Biochemist: A lone tyrosine on a helix stands out among the leucines and polar residues of this site. The target is an HTH LytTR-type domain-containing protein from Flavobacteriaceae, and the binder is a nanobody, both numbered sequentially along the chain.

Target: MTISGKNKSETLKIFESDFVFAKAQQNYVDVYYKTEIGIEQKTFRNTLSNIMKQLPKAWQVHRSYLVNLDYLTSLEGNARKRFMRISETEETIPISQVYYEALHKRLSN

Starting nanobody: QVQLQESGGGLVQAGGSLRLSCTTSGLPDGILQVSWFRQAPGEEREFVGAINLVRGTTDYADSVKGRFTISRDNAKNTFYLQMNSLKTEDTAVYYCAASHSVDVRRVEEFNYWGQGTQVTVSS

Predicted starting complex, target first:
């Protein structure tokens, strides 16, 4: 699959399974993906919503985060502060309450 | 109130089969793995097998691979352990347990436990 920013020179071609997570920062989205040597990151000038449309495996868990649930290793925290851990990185990813109910339904199916 | 309740244990001859059930209720959000453990008299609880609730994959201890199968019935909130080709060494109390983590096998990684069901395999 190919992921693009608003700048057409900003492209990334990866397999769907290589997508790990994405993080929005202001007007940019950092996309984290698996390579032969580990996790790499590419930054795109775009919105999280537009990047999500290009990522078939993306699941939104926070207004600023998309994750590939195939990499999920644990759900931690309590009703006031929830986060997940994913494989391939030490990064913890916050889960906002708005998105948690949908995530729970997905995992209970 | 969190409850895991095992059933289906009993007495069976070696070579026979049993199916255990683990019926769940009140589990908190974010359970990612359900596992079976067993404990023989005088021994520590040992991992038997698991089902990953995110990917649907299963994992088994070497001692039971090919003989035991874990499955799930979402409509009944029930997990099953099908035990075939039973051996006297399989005699134990069997427990189901739930964790907020995947790919874990250690007792301390599991947050919720059932009461256990006795399986006795006679020669």
């Amino acid at each position: 699959m190919t992921i693009s920013g608003k700048n057409k020179s900003e492209t990334l071609k990866i397999f769907e399974s290589d997508f790990v997570f994405a993080k929005a920062q202001q007007n940019y989205v950092d996309v984290y993906y698996k390579t032969e040597i580990g996790i790499e990151q590419k930054t795109f000038r775009n919105t999280l919503s537009n990047i999500m449309k290009q990522l078939p495996k993306a699941w939104q868990v926070h207004r600023s985060y998309l994750v590939n649930l195939d990499y999920l290793t644990s759900l931690e925290g309590n009703a006031r502060k929830r986060f997940m851990r994913i494989s391939e990185t030490e990064e913890t990813i916050p889960i906002s309450q708005v998105y948690y109910e949908a995530l729970h339904k997905r995992l209970s199916n | 109130q969190v409850q895991l309740q095992e059933s289906g244990g009993g007495l069976v001859q070696a070579g026979g089969s049993l199916r255990l059930s683990c019926t769940t209720s009140g589990l908190p959000d974010g359970i990612l793995q359900v596992s079976w453990f067993r404990q023989a008299p005088g021994e520590e609880r040992e991992f038997v097998g698991a089902i990953n609730l995110v990917r649907g994959t299963t994992d088994y201890a070497d001692s039971v691979k090919g003989r035991f199968t874990i499955s799930r019935d979402n409509a009944k909130n029930t997990f099953y352990l099908q035990m075939n080709s039973l051996k006297t060494e399989d005699t134990a109390v069997y427990y189901c347990a739930a964790s907020h983590s995947v790919d874990v096998r250690r007792v301390e990684e599991f947050n919720y436990w059932g009461q256990g069901t006795q399986v006795t395999v006679s020669s």

Structural biologist: Every structure and outcome here is computed, with no experimental measurement behind it.

Biochemist: The first step mutates the nanobody's glycine 30 to lysine, in CDR1. What happens?

Structural biologist: That is expected to reduce affinity. Neither version settles into a reliable pose, so contacts cannot say why. We keep the start.

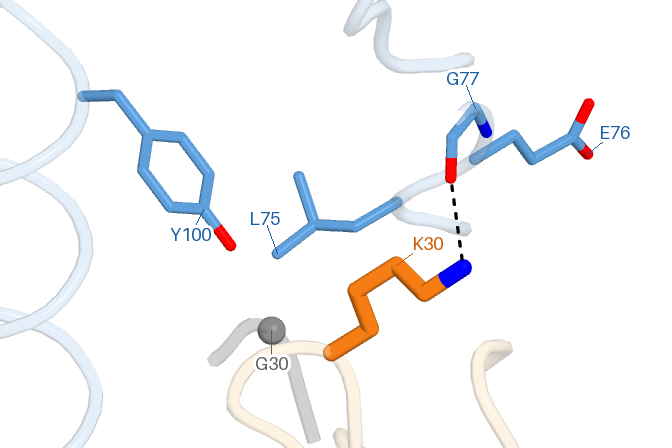
Glycine 30 to lysine near target Leu75 and Tyr100, with the old side chain gray, the new one orange and target residues blue. Each close-up shows one of several predicted models, with close polar atoms joined by dashes; the text goes by what most predictions agree on, which may be fewer bonds.

Biochemist: What about leucine 27 to methionine, also in CDR1?

Structural biologist: It is a better predicted binder and becomes the working design. The complex now has a definable pose, but Met27 makes no consistent contact with the target, so any benefit may be indirect.

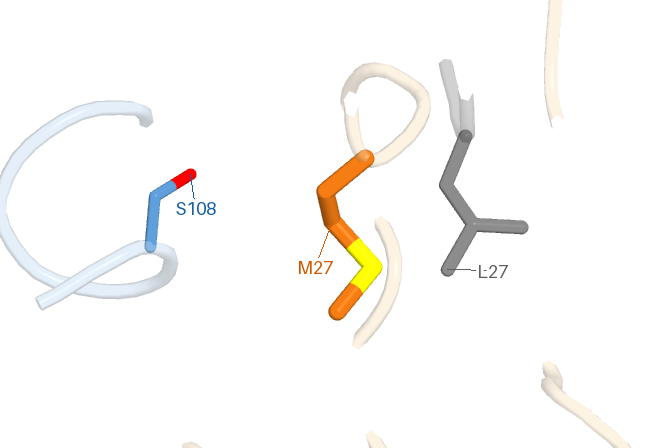
Leucine 27 to methionine, with target Ser108.

Biochemist: In CDR3, valine 102 to threonine?

Structural biologist: This is computed to be unfavorable. Valine packs against the target's strand residue Thr73, and their backbones hydrogen-bond. Threonine keeps that bond and adds hydrogen bonding to the backbone of target Leu72 and Thr73. However, the packing disappears, as does the salt bridge from nanobody Asp29 to target Arg82. The added bonding apparently cannot compensate, so valine stays.

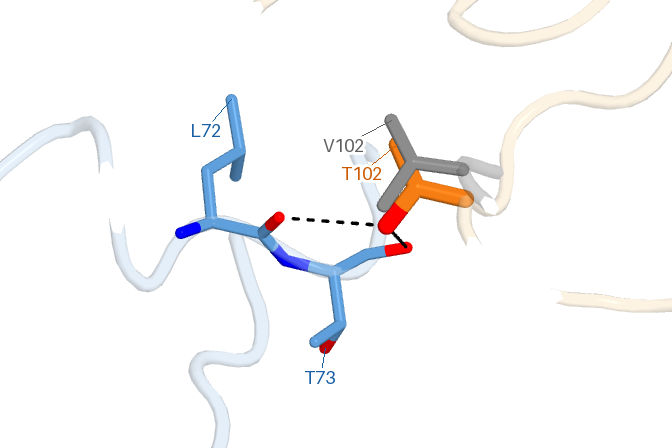
Valine 102 to threonine beside target Leu72 and Thr73.

Biochemist: And leucine 53 to tryptophan, in CDR2?

Structural biologist: Predicted affinity is essentially unchanged. Leucine grazes target Leu107, and the larger ring only brushes Leu107 and Ser108. Meanwhile, nanobody Val54 loses its packing on Leu107 and its backbone hydrogen bond to target Arg106. We retain leucine.

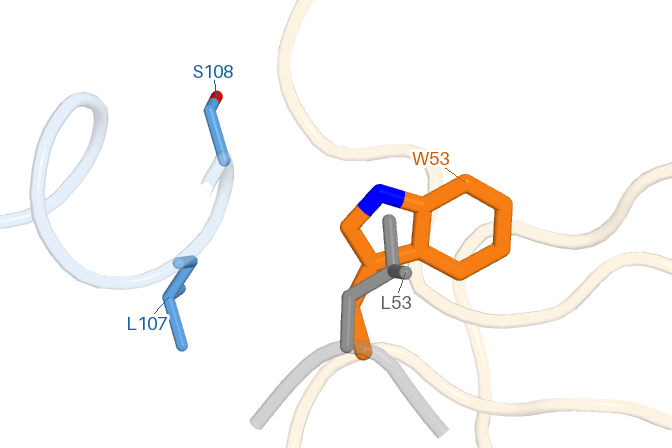
Leucine 53 to tryptophan near target Leu107 and Ser108.

Biochemist: Suppose we combine isoleucine 31 to methionine, valine 54 to proline and valine 102 to threonine.

Structural biologist: That is a far poorer predicted binder, with no dependable pose, and we discard it. Ile31 has no stable contact to lose, but Val54 nestles against target Leu69, Leu72 and Leu107 and bonds to Arg106 through its backbone. Proline restricts the backbone and lacks an amide hydrogen, which might disturb that fit. Thr102 is already unfavorable alone, though, and the blame cannot be apportioned.

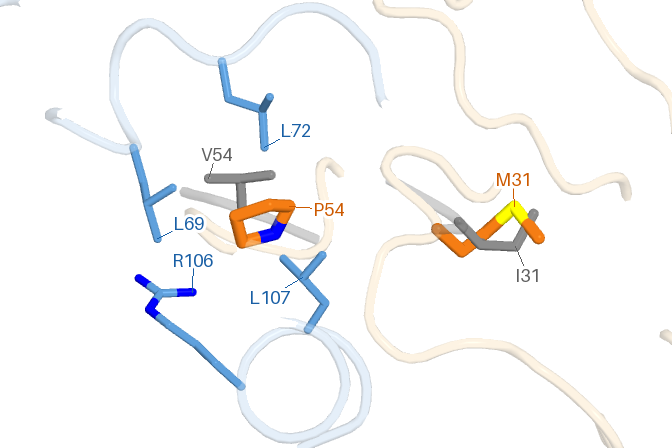
Valine 54 to proline and isoleucine 31 to methionine, overlaid on the earlier pose, with target Leu69, Leu72, Arg106 and Leu107.

Biochemist: How about leucine 32 to serine, serine 101 to aspartate and valine 102 to leucine together?

Structural biologist: The combination is greatly inferior by the score and has no trustworthy pose, so it is dropped. In the working design, Leu32 of CDR1 rests on target Leu72, Ser74 and Leu75, while Ser101 and Val102 lie along target Thr73 and Ser74. Lost hydrophobic surface, added charge or altered branching could each contribute.

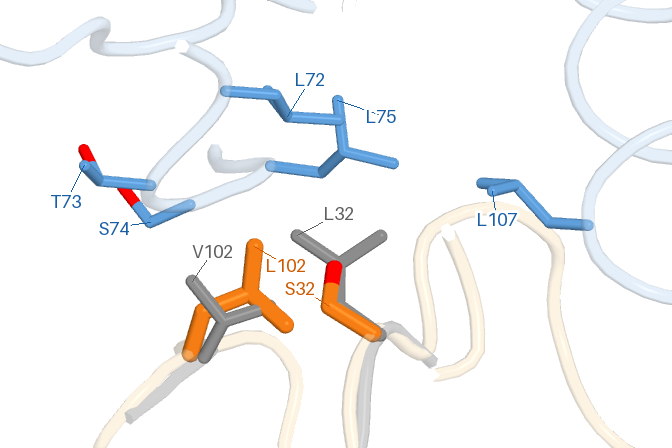
Leucine 32 to serine and valine 102 to leucine, overlaid on the earlier pose, with target Leu72, Thr73, Ser74 and Leu75.

Biochemist: Back in CDR1, glycine 30 to arginine?

Structural biologist: It is expected to reduce affinity sharply, and the pose becomes uncertain. Gly30 lies just within reach of target Leu75, Tyr100 and His104. Since lysine also fares poorly, I infer that a long, positive side chain does not suit this spot. Glycine remains.

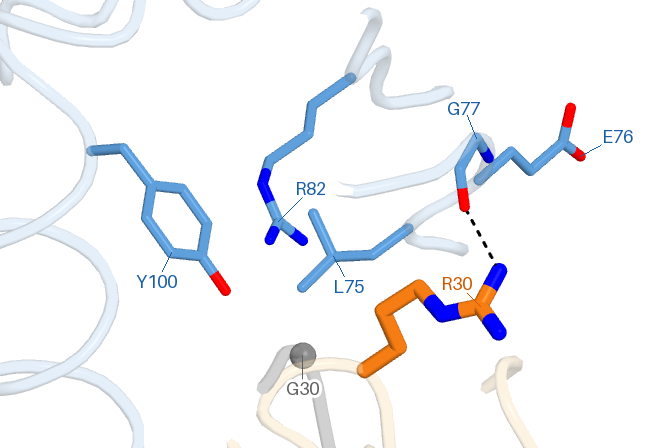
Glycine 30 to arginine near target Leu75, Arg82 and Tyr100.

Biochemist: What of aspartate 29 to proline, arginine 55 to methionine and serine 101 to threonine?

Structural biologist: Together they are computed to be strongly unfavorable, with no clear pose, and none is adopted. Asp29 forms a salt bridge with target Arg82, packs on Tyr100 and hydrogen-bonds to His104. Arg55, in CDR2, packs against target Asp70 and bonds to its backbone. Proline and methionine lack those polar groups, but this step isolates no single cause.

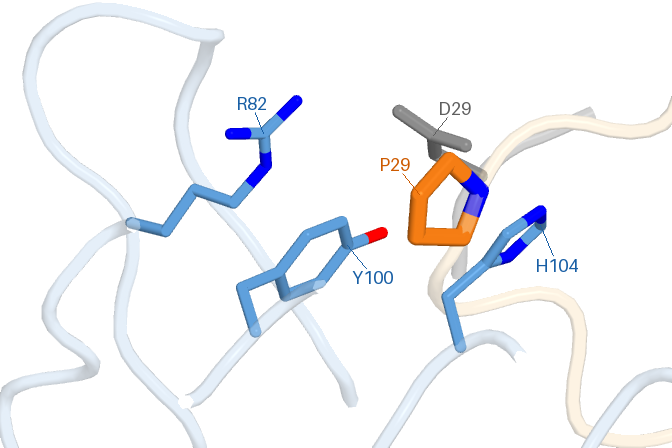
Aspartate 29 to proline, overlaid on the earlier pose, with target Arg82, Tyr100 and His104.

Biochemist: And arginine 55 to tyrosine alone?

Structural biologist: Again we get a much poorer predicted binder without a reliable pose. Arginine's reach and positive charge plausibly suit the target's acidic Asp70 and its backbone better than a neutral ring does. Arg55 stays.

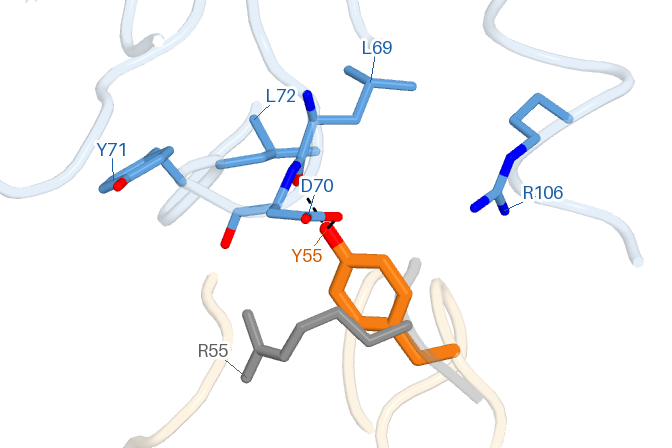
Arginine 55 to tyrosine near target Asp70, Leu72 and Arg106.

Biochemist: What does serine 101 to glycine do?

Structural biologist: It is markedly inferior by the score, and the pose is no longer well defined. Serine only skims target Thr73 and Ser74, which hardly explains so large an effect. Perhaps glycine loosens CDR3 where it meets the strand. We leave it out.

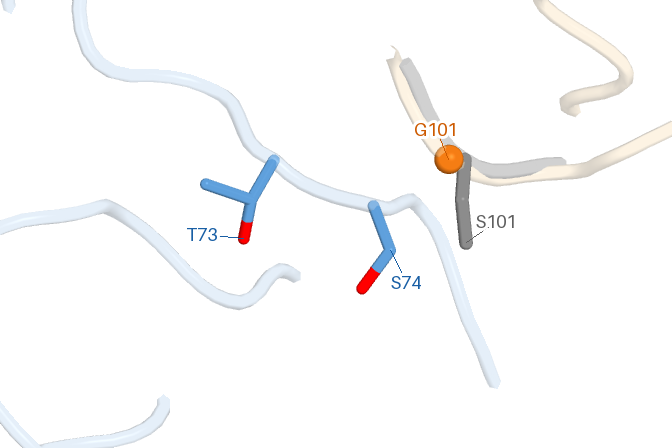
Serine 101 to glycine beside target Thr73 and Ser74.

Biochemist: Take proline 28 to tyrosine, leucine 32 to isoleucine and serine 101 to threonine.

Structural biologist: This set is expected to enhance affinity, and all three mutations enter the working design. Tyr28 grazes target His104 as proline does, and Ile32 keeps the packing on Leu72, Ser74 and Leu75. Thr101 now rests firmly on target Ser74. The contacts change little, and no one mutation can take the credit.

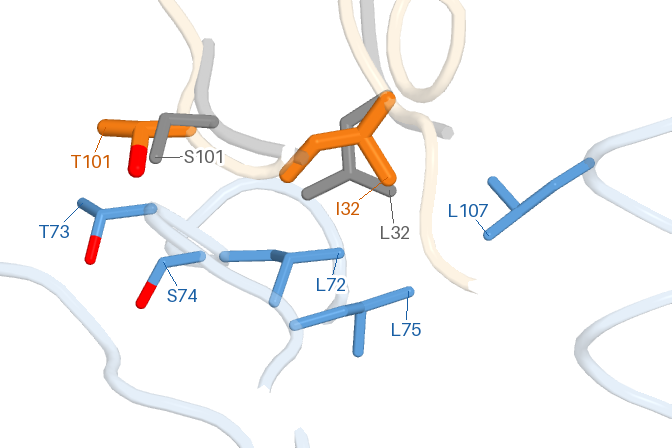
Leucine 32 to isoleucine and serine 101 to threonine, with target Leu72, Thr73, Ser74 and Leu75.

Biochemist: Then aspartate 29 to glutamate?

Structural biologist: That is a far better predicted binder, and we carry it forward. Curiously, Glu29 gives up aspartate's salt bridge to target Arg82 and its hydrogen bond and packing with Tyr100, only brushing both residues. The gain appears next door, where nanobody Tyr28 now hydrogen-bonds to target Gln97, packs on Tyr100 and bonds to it through the backbone. The longer acid may let CDR1 settle differently against the helix.

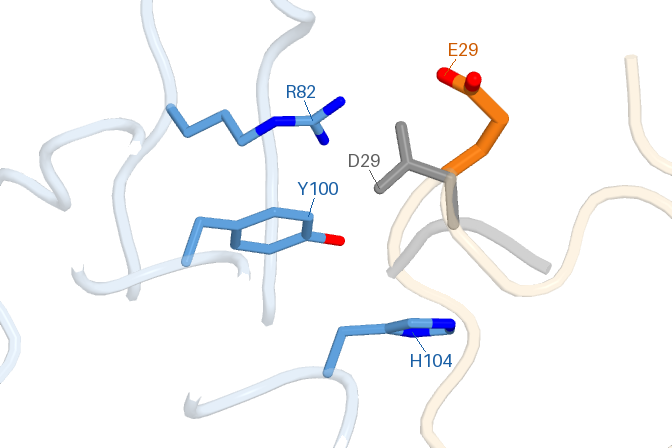
Aspartate 29 to glutamate near target Arg82, Tyr100 and His104.

Biochemist: In CDR2, leucine 53 to methionine?

Structural biologist: It is about level by the score. Either side chain just reaches target Leu107, although with methionine, nanobody Ile32 loses its packing on target Leu72. Together with the tryptophan result, this suggests a tolerant, peripheral position. Leucine stays.

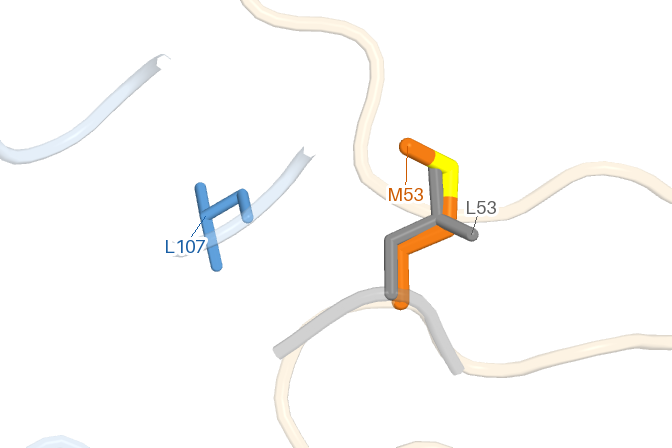
Leucine 53 to methionine beside target Leu107.

Biochemist: What if we revert threonine 101 to serine?

Structural biologist: The computed effect is neutral. Packing on target Ser74 fades to light contact with Thr73 and Ser74, so threonine's methyl group seems dispensable here. The working design keeps threonine.

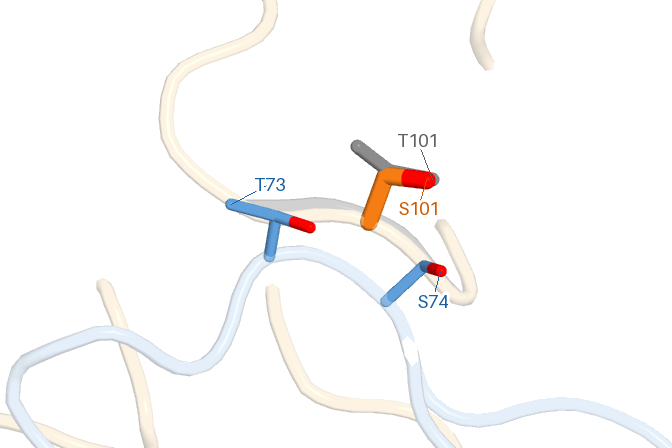
Threonine 101 to serine beside target Thr73 and Ser74.

Biochemist: And threonine 101 to isoleucine?

Structural biologist: That is computed to be highly unfavorable, so we pass over it. Isoleucine only skims target Thr73 and Ser74, and nanobody Tyr28 loses its hydrogen bonds to target Gln97 and Glu101, plus its packing on Glu101. With serine and threonine comparable, and glycine and isoleucine much poorer, the position seems to prefer a small hydroxyl-bearing side chain.

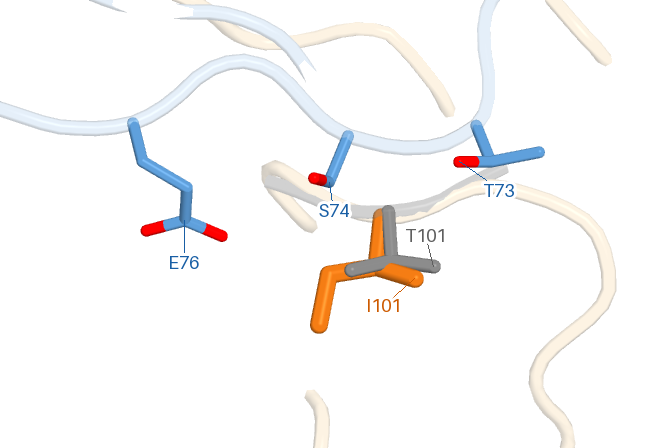
Threonine 101 to isoleucine near target Thr73, Ser74 and Glu76.

Biochemist: What about tyrosine 28 to alanine?

Structural biologist: It is expected to reduce affinity, so tyrosine stays. Alanine preserves the backbone bond to target Tyr100 and the packing on His104. It loses the hydrogen bonds to Gln97 and Glu101 and the packing on Tyr100 and Glu101, suggesting that the ring and its hydroxyl contribute.

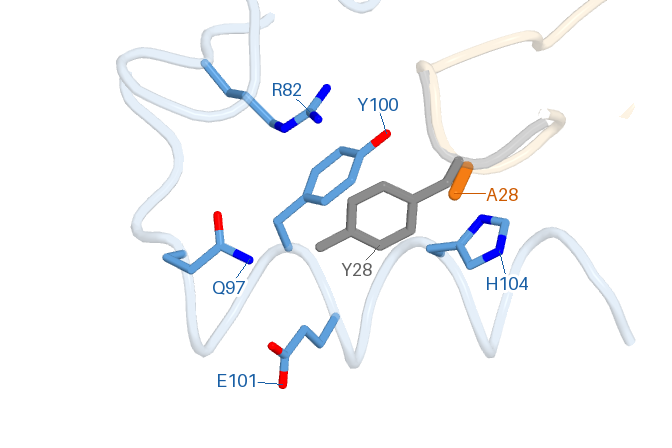
Tyrosine 28 to alanine, with target Gln97, Tyr100, Glu101 and His104.

Biochemist: Which design comes out best overall?

Structural biologist: The one carrying Met27, Tyr28, Glu29, Ile32 and Thr101. It is a far better predicted binder than the start, though its modelled interface is only moderately confident.

Final nanobody: QVQLQESGGGLVQAGGSLRLSCTTSGMYEGIIQVSWFRQAPGEEREFVGAINLVRGTTDYADSVKGRFTISRDNAKNTFYLQMNSLKTEDTAVYYCAASHTVDVRRVEEFNYWGQGTQVTVSS

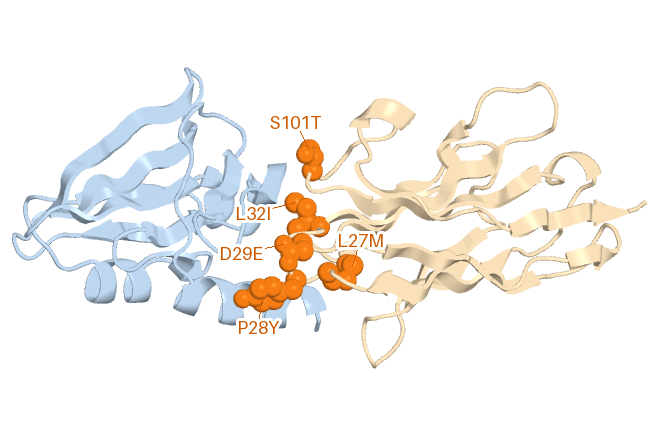
The final complex, with the target pale blue, the binder pale orange and side chains that differ from the start as orange spheres.

Biochemist: So what does this target want from a binder?

Structural biologist: Against the target's Gln97 to His104 helix, the predictions favor tyrosine at nanobody position 28, glutamate over aspartate at 29, and glycine at 30, whose backbone bonds to target Tyr100. Hydrophobic Ile32 and Val54 cover the target's leucines, and methionine is preferred over leucine at 27.

In CDR3, nanobody His100 and Val102 pair backbones with target Leu75 and Thr73, with serine or threonine favored between them. Nanobody framework residues Arg72 and Lys76 bond to the backbone of target Leu107 and Asn109, though neither is varied here.

In the nanobody, the predictions argue against lysine or arginine at 30, alanine at 28, glycine or isoleucine at 101, threonine at 102, and tyrosine in place of Arg55, even though Arg55 is not among the final contacts. Neither replacement at 53 offers a predicted gain.